Engineer: A lysine on one helix of the bacterial tellurite resistance protein TerB sits where the heavy and light chains of an antibody Fv meet it.

The target sequence is: MAQWRDVAKAFALADGHISQKEVDVLRKALFADGRISKSELDFLKEIKKEATSSVQLLDALIADCEKSLD

The starting Fv is: VH: EVQLVQSGAEVKKPGESLKISCKGSGYNFTSYFIGWVRQMPGKGLEWMGDIQPNTSFTTYSEKFKVQVTISADKSISTAYLQWSSLKASDTAMYYCARVRVEYEYSLLMLFDYWGQGTLVTVSS VL: DIVMTQTPLSLSVTPGQPASISCRSSQSVEDNGGFDILHWYLQKPGQSPQLLIYKASNRASGVPDRFSGSGSGTDFTLKISRVEAEDVGVYYCSQGFVVSSTFGQGTKVEIK

A model of the two together, with the target as the first chain:
Amino acid sequence: MAQWRDVAKAFALADGHISQKEVDVLRKALFADGRISKSELDFLKEIKKEATSSVQLLDALIADCEKSLD
Amino acid sequence: EVQLVQSGAEVKKPGESLKISCKGSGYNFTSYFIGWVRQMPGKGLEWMGDIQPNTSFTTYSEKFKVQVTISADKSISTAYLQWSSLKASDTAMYYCARVRVEYEYSLLMLFDYWGQGTLVTVSS
Amino acid sequence: DIVMTQTPLSLSVTPGQPASISCRSSQSVEDNGGFDILHWYLQKPGQSPQLLIYKASNRASGVPDRFSGSGSGTDFTLKISRVEAEDVGVYYCSQGFVVSSTFGQGTKVEIK
Repeated sequence: MAQWRDVAKAFALADGHISQKEVDVLRKALFADGRISKSELDFLKEIKKEATSSVQLLDALIADCEKSLD
Repeated sequence: EVQLVQSGAEVKKPGESLKISCKGSGYNFTSYFIGWVRQMPGKGLEWMGDIQPNTSFTTYSEKFKVQVTISADKSISTAYLQWSSLKASDTAMYYCARVRVEYEYSLLMLFDYWGQGTLVTVSS
Repeated sequence: DIVMTQTPLSLSVTPGQPASISCRSSQSVEDNGGFDILHWYLQKPGQSPQLLIYKASNRASGVPDRFSGSGSGTDFTLKISRVEAEDVGVYYCSQGFVVSSTFGQGTKVEIK
């Protein structure tokens, strides 16, 4: 797993609660080069599985990533 | 070489609309965000927002998100900044910049190449 | 918003002498991976800004080694070991988290 994913996961899950601000950070980082890989999509699904609250905020991002899957 | 070439200076009246442009060349345009930075006369730099041209994903500074619209046309490698109704307080230099978003080792953005600026003067 | 505060706001330097500019952030700019998301830009008179230092201490391509950055957390410093005439301009520190960016007020460096 790329080092930035460990950092992004720790940032997004610091208190187990997913905020819209954290989703916006993830979206900007993931779309940095305008393309989405399968491993990036799997990373988001991992965060959704491990978070304890407000996991629904990731659903739109996951859907956008599925549409942009390279 | 990476170049960002902006549209020319504008002189406008309050209430008029305006759309200024930033054309990128010398790199893969759709692989980088394009950001907009305001510099009011004699003042410092203010990030206004940015756009990923391939996806149209746009981020705005809270200060500017109801003031301007950021857009892009990837088919001509061009990003835009526009106002629906200019105010005299919009008088400033506006820079576009290529935004490098690093995600491999850290989560950051920085402005590595800058356009020449577009001076917008709004006076009655 | 993270407020970036620079000191001094203006600096007159004899050519060949060192210069030092301080930048303080209202909150830590260290990300969860231990990286300081702090950048320095130079705007020479009549020119667009240019990237000088990124992630606190890394020089951008083509930047002379007389420029160095240091610091962590909330307190950062840009040093110019020997100021040259071409170094005149306004220096800005900036925090660069991917959601937003904010700049300090700028430090004007002049030759006396």

What surrounds that lysine?

Analyst: Numbering sequentially along each chain, with no antibody scheme, it is target Lys28, and heavy Phe33, Asp50 and Phe57 and light Val98 all touch it. The structures and outcomes here are computed, so experiments might show something different. Each step is compared with the reference, the best design so far.

Engineer: The first step is heavy D50Q. Asp50, in CDR-H2, forms a salt bridge with target Lys28. What does an amide do there?

Analyst: The modelled interaction gets weaker, and the Fv has no reliable placement. Glutamine can hydrogen bond but carries no charge, so the lost pairing with the lysine is the likely cause.

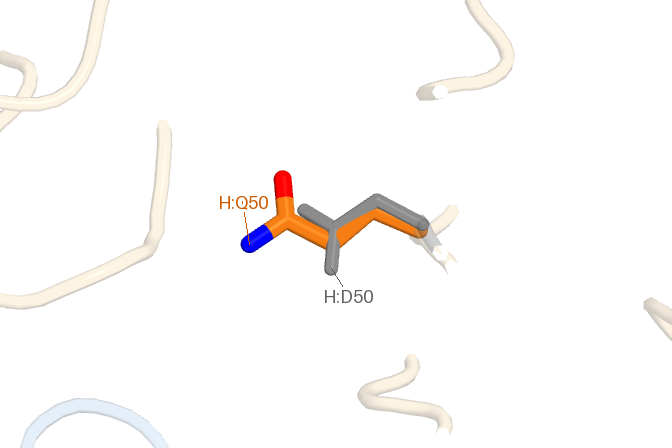
Heavy D50Q, with the old binder laid onto the new pose, shows the old side chain in gray and the new in orange; target residues, blue in close-ups, are too distant to draw. These views use one predicted model apiece and draw its polar contacts as dashes; the text counts only contacts that most of the models share.

Engineer: Heavy Val101, in CDR-H3, rests against target Ala32. How does V101E fare?

Analyst: It is a poorer predicted binder, with no trustworthy pose. A carboxylate probably pays too much to shed its water beside an alanine methyl group.

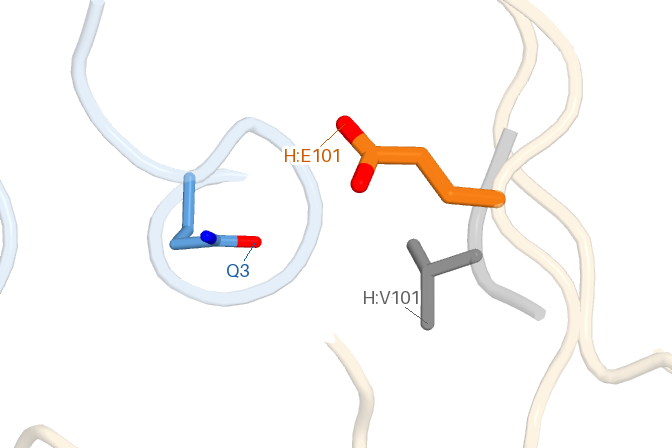
Heavy V101E appears with target Gln3, the old binder laid onto the new pose.

Engineer: Heavy Phe57, in CDR-H2, lies against target Arg27 and Lys28. What about F57A?

Analyst: It is inferior by the score, and its placement is uncertain. An aromatic ring can cover the hydrocarbon stems of arginine and lysine, whereas alanine is presumably too small.

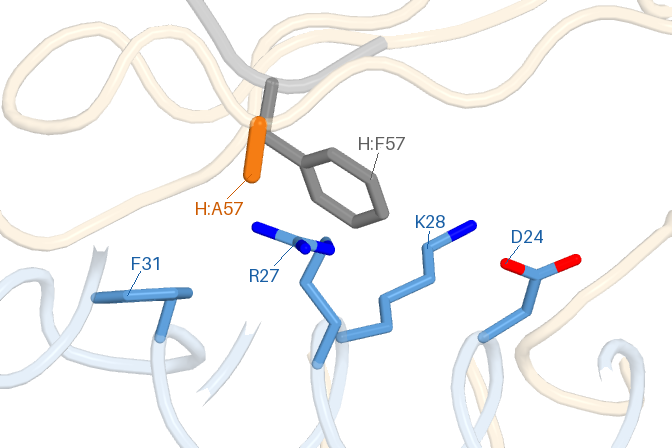
Heavy F57A is shown with target Asp24, Arg27, Lys28 and Phe31.

Engineer: Heavy Tyr103, in CDR-H3, touches target Trp4 and Ala32. What happens with Y103W?

Analyst: The modelled interaction is about the same, so tyrosine stays. Tryptophan contacts target Trp4, Ala8, Ala29, Leu30 and Glu40, but no longer Ala32. The contacts do not explain why this wider reach brings no gain.

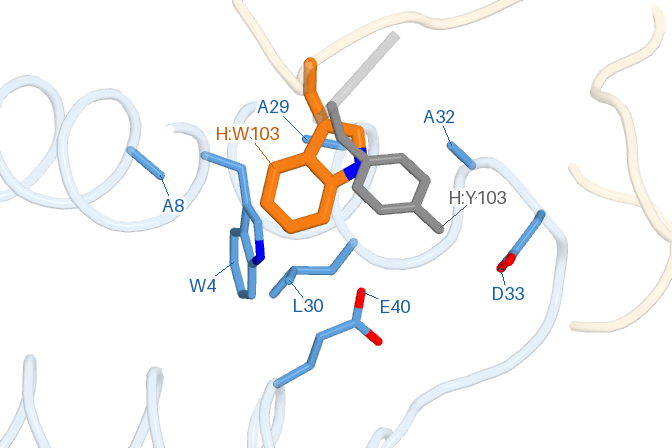
Heavy Y103W is shown with target Trp4, Ala8, Ala29, Leu30, Ala32, Asp33 and Glu40.

Engineer: Heavy Phe33, in CDR-H1, sits against target Lys28 and Ala32. What does F33E do?

Analyst: The modelled interaction weakens, and no dependable pose emerges. Although an acid could in principle pair with the lysine, the ring's nonpolar surface seems to matter more here.

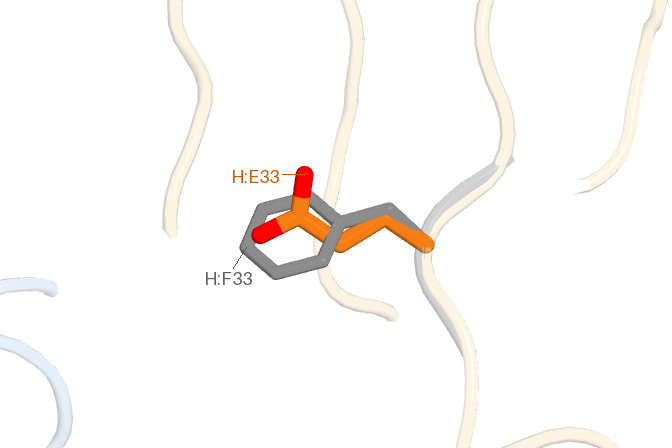
Heavy F33E is shown with the old binder laid onto the new pose and no target residue within drawing range.

Engineer: Light Asn32, in CDR-L1, touches target Phe11. How does N32K compare?

Analyst: It is roughly level by the score and is not kept. Lysine contacts target Phe11 and Ala14, hydrogen bonds to the Phe11 backbone and forms a salt bridge with target Glu22. The cost of desolvating and ordering a flexible, charged side chain may cancel those gains.

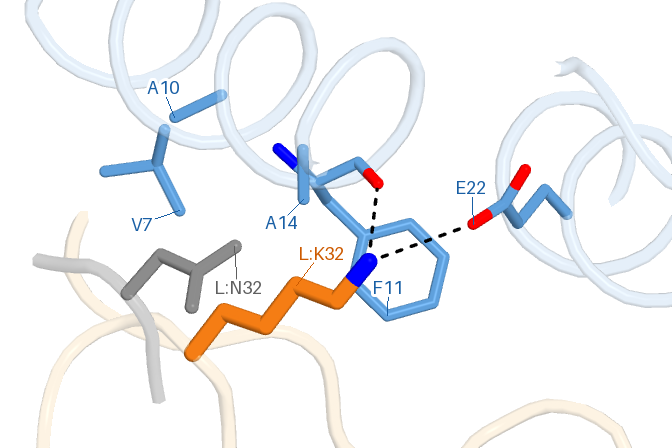
Light N32K appears with target Val7, Ala10, Phe11, Ala14 and Glu22.

Engineer: Light Val98, in CDR-L3, leans on target Lys28 and hydrogen bonds to it through its own backbone. And V98Y?

Analyst: Predicted binding hardly moves, and valine stays. Tyrosine meets target Val25 instead, while heavy Tyr103 loses target Ala32 and heavy Glu104 loses its backbone hydrogen bond with target Trp4. The new packing may just offset the losses.

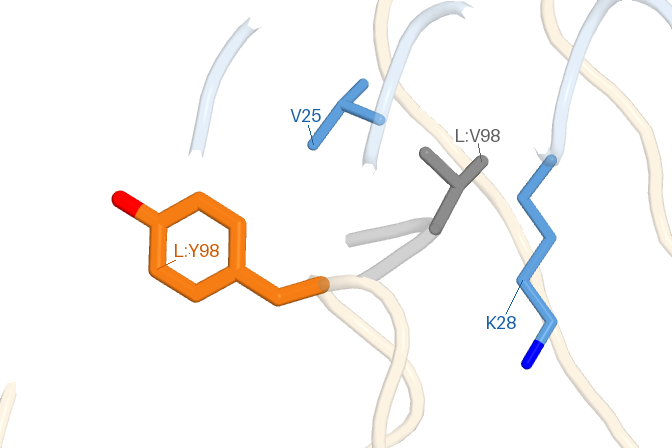
Light V98Y is shown with target Val25 and Lys28.

Engineer: Back at light Asn32, against target Phe11, what does N32Y give?

Analyst: A better predicted binder, which becomes the reference. Tyrosine lies against target Val7 and Phe11. A ring probably suits this nonpolar helix face better than either asparagine or lysine.

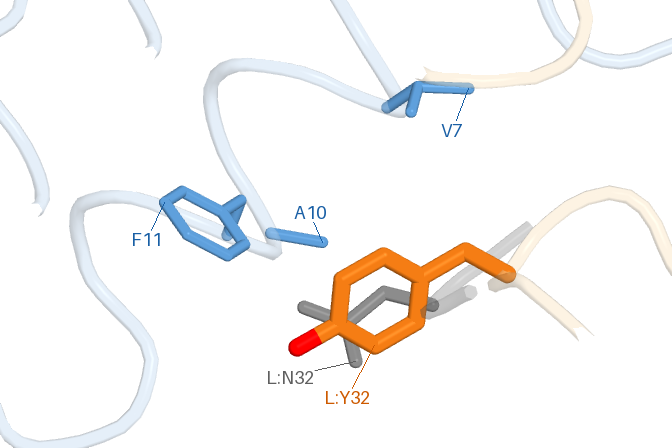
Light N32Y appears with target Val7, Ala10 and Phe11.

Engineer: Heavy Gln52, in CDR-H2, rests on target Gly34. What is the effect of Q52N?

Analyst: The modelled interaction gets far weaker, with no reliable pose. Asparagine keeps the amide but is one methylene shorter, so reach to the target loop may be critical. The contacts alone do not explain so large a drop.

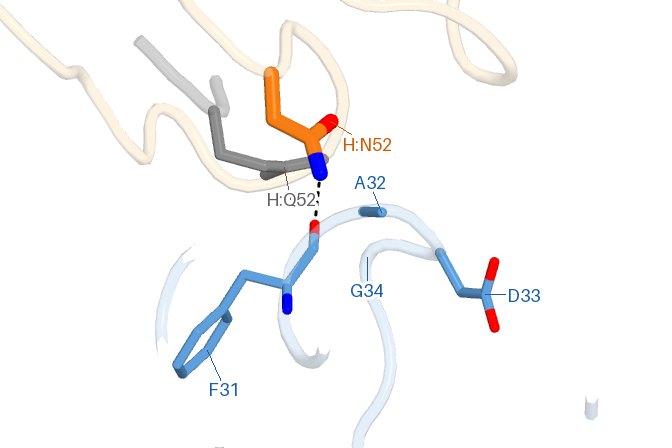
Heavy Q52N is shown with target Phe31, Ala32, Asp33 and Gly34.

Engineer: Heavy Thr30, in CDR-H1, only grazes target Asp33 and Gly34. What about T30Q?

Analyst: It is comparable by the score, so threonine stays. Glutamine brushes the same residues just as lightly, suggesting a position at the rim of the interface.

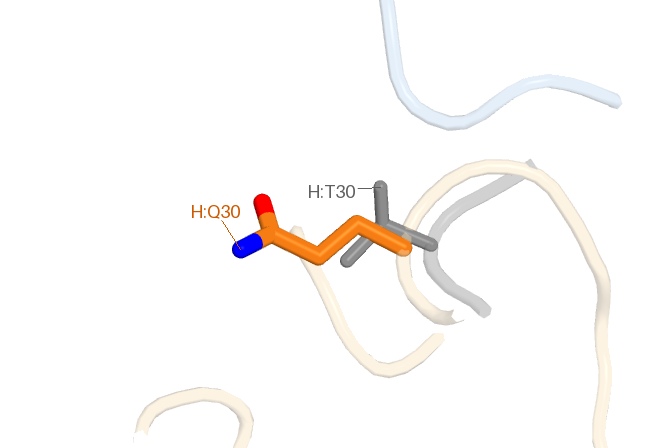
Heavy T30Q is shown with no target residue near enough to draw.

Engineer: Its neighbour, heavy Ser31, has only faint contact with target Ala32 and Asp33. How does S31W do?

Analyst: The modelled interaction is essentially unchanged, and serine stays. Tryptophan lies against target Arg35 and heavy Leu107 gains target Val25, but light Tyr32 loses target Phe11. That may amount to an even trade.

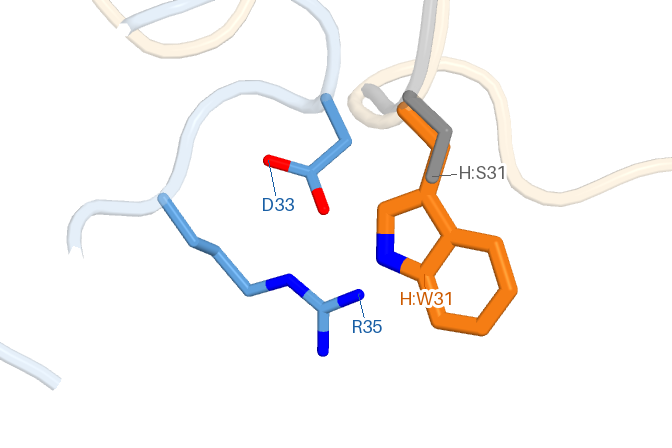
Heavy S31W appears with target Asp33 and Arg35.

Engineer: Heavy Glu102, in CDR-H3, has no consistent contact with the target. What comes of E102R?

Analyst: It is far superior by the score and becomes the reference. Arginine forms salt bridges with target Asp33 and Glu40, hydrogen bonds to the backbone of target Ala29, and lies against target Trp4 and Ala32. The likely reason is that a long cation complements two acids that would repel glutamate.

The surroundings shift too. Heavy Leu107 gains target Trp4 and Ala8, and light Asp31 gains target Val7, while heavy Tyr103 gives up target Trp4, Ala29 and Ala32.

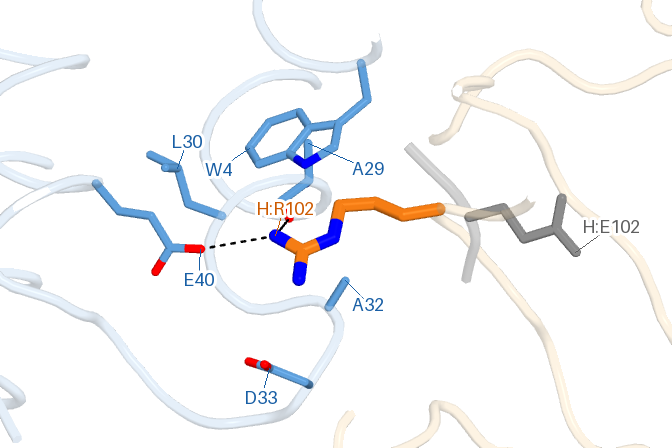
Heavy E102R is shown with target Trp4, Ala29, Leu30, Ala32, Asp33 and Glu40.

Engineer: Light Tyr32 now touches target Ala10, Phe11 and Ala14. What if Y32F removes its hydroxyl?

Analyst: It is a similar predicted binder, so tyrosine stays. Phenylalanine keeps target Ala10 and Phe11, and heavy Phe57 trades target Lys28 for Phe31. The ring appears to matter more than the hydroxyl.

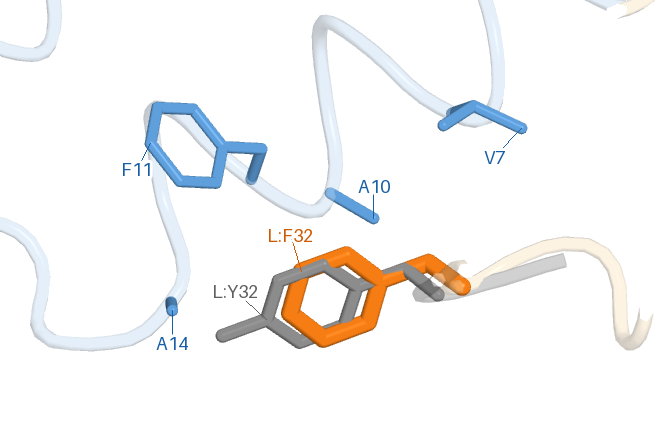
Light Y32F appears with target Val7, Ala10, Phe11 and Ala14.

Engineer: Heavy Tyr103 has no lasting target contact in this reference. How does Y103D compare?

Analyst: The modelled interaction gets stronger, and the change is carried forward. Aspartate only skims target Trp4, so its own contacts explain little. Heavy Ser31 gains target Asp33 and heavy Glu104 gains a backbone hydrogen bond with target Trp4, while light Tyr32 loses target Ala14 and light Phe97 loses target Val7. Replacing an idle ring with a small polar group may let CDR-H3 settle better.

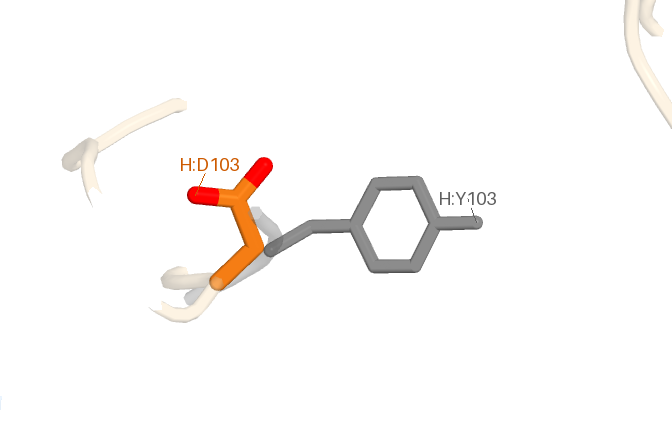
Heavy Y103D is shown with no target residue close enough to include.

Engineer: Heavy Phe33 still lies against target Lys28 and Ala32. What does F33D do?

Analyst: It is inferior by the score, so phenylalanine stays. Aspartate scarcely reaches target Lys28. Heavy Gln52 gains contact with target Phe31 and a hydrogen bond to the Lys28 backbone, but heavy Asn54 loses its bond to the backbone of target Gly34. As with glutamate, an acid seems unable to replace the ring's packing.

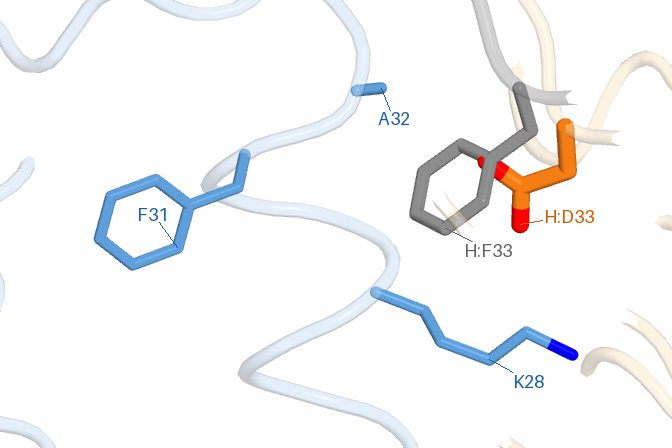
Heavy F33D appears with target Lys28, Phe31 and Ala32.

Engineer: With heavy Asp103 in place, light Tyr32 touches target Val7, Ala10 and Phe11. How does Y32F fare in this setting?

Analyst: The modelled interaction holds about steady, and the reference stands. Phenylalanine keeps the same partners, again suggesting that the hydroxyl adds little.

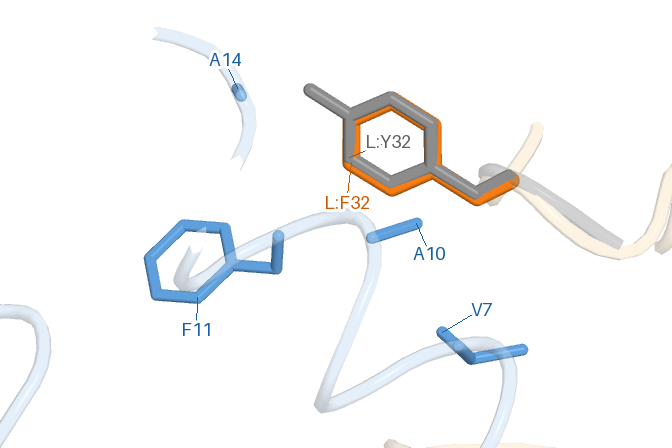
Light Y32F is shown with target Val7, Ala10, Phe11 and Ala14.

Engineer: Heavy Tyr105, in CDR-H3, rests against target Gln3. What about Y105L?

Analyst: It is about equal by the score and is not kept. Leucine also touches target Gln3, so this contact apparently needs no aromatic ring.

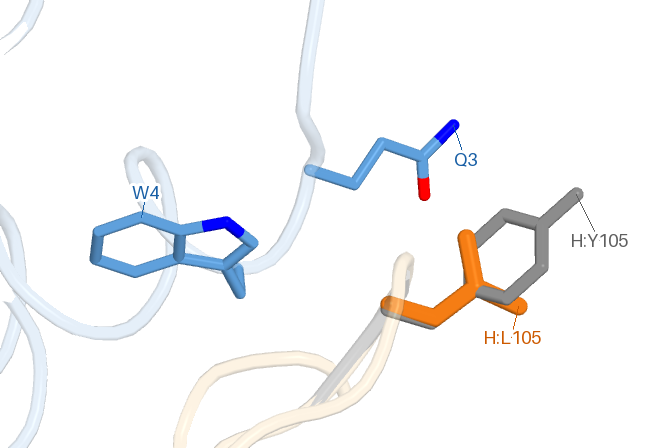
Heavy Y105L appears with target Gln3 and Trp4.

Engineer: Which design ranks highest overall?

Analyst: The one carrying light N32Y, heavy E102R and heavy Y103D. It is a far better predicted binder than the start, with a confidently modelled interface.

Its sequence is: VH: EVQLVQSGAEVKKPGESLKISCKGSGYNFTSYFIGWVRQMPGKGLEWMGDIQPNTSFTTYSEKFKVQVTISADKSISTAYLQWSSLKASDTAMYYCARVRVRDEYSLLMLFDYWGQGTLVTVSS VL: DIVMTQTPLSLSVTPGQPASISCRSSQSVEDYGGFDILHWYLQKPGQSPQLLIYKASNRASGVPDRFSGSGSGTDFTLKISRVEAEDVGVYYCSQGFVVSSTFGQGTKVEIK

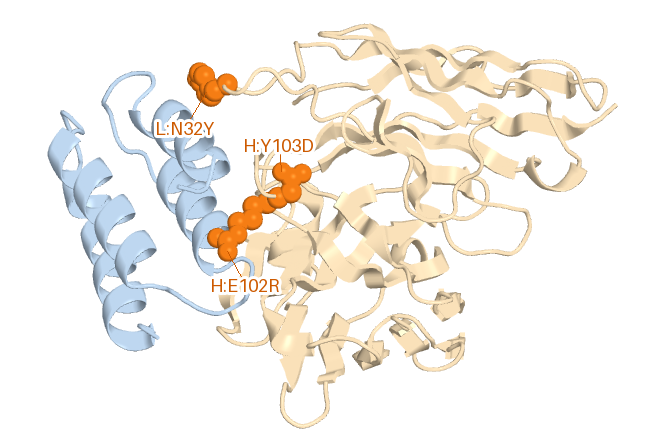
The whole final complex shows the target in pale blue and the binder in pale orange, with side chains that differ from the start as orange spheres.

Engineer: So what does this target want from a binder?

Analyst: The predictions favor arginine at heavy 102, facing target Asp33 and Glu40, and an acid at heavy 50, facing target Lys28. They favor aromatic rings around that lysine at heavy 33 and 57, a small nonpolar residue at heavy 101, and glutamine's reach at heavy 52. At light 32, either tyrosine or phenylalanine suits the helix face around target Phe11. With heavy Arg102 present, they prefer aspartate to tyrosine at heavy 103.

Heavy 30, 31 and 105 and light 98 tolerate the changes tried, without predicted gain, and extra contacts alone are no assurance of one. The predictions argue against acids at heavy 33 or 101, removing the charge at heavy 50, and shortening the side chains at heavy 52 or 57.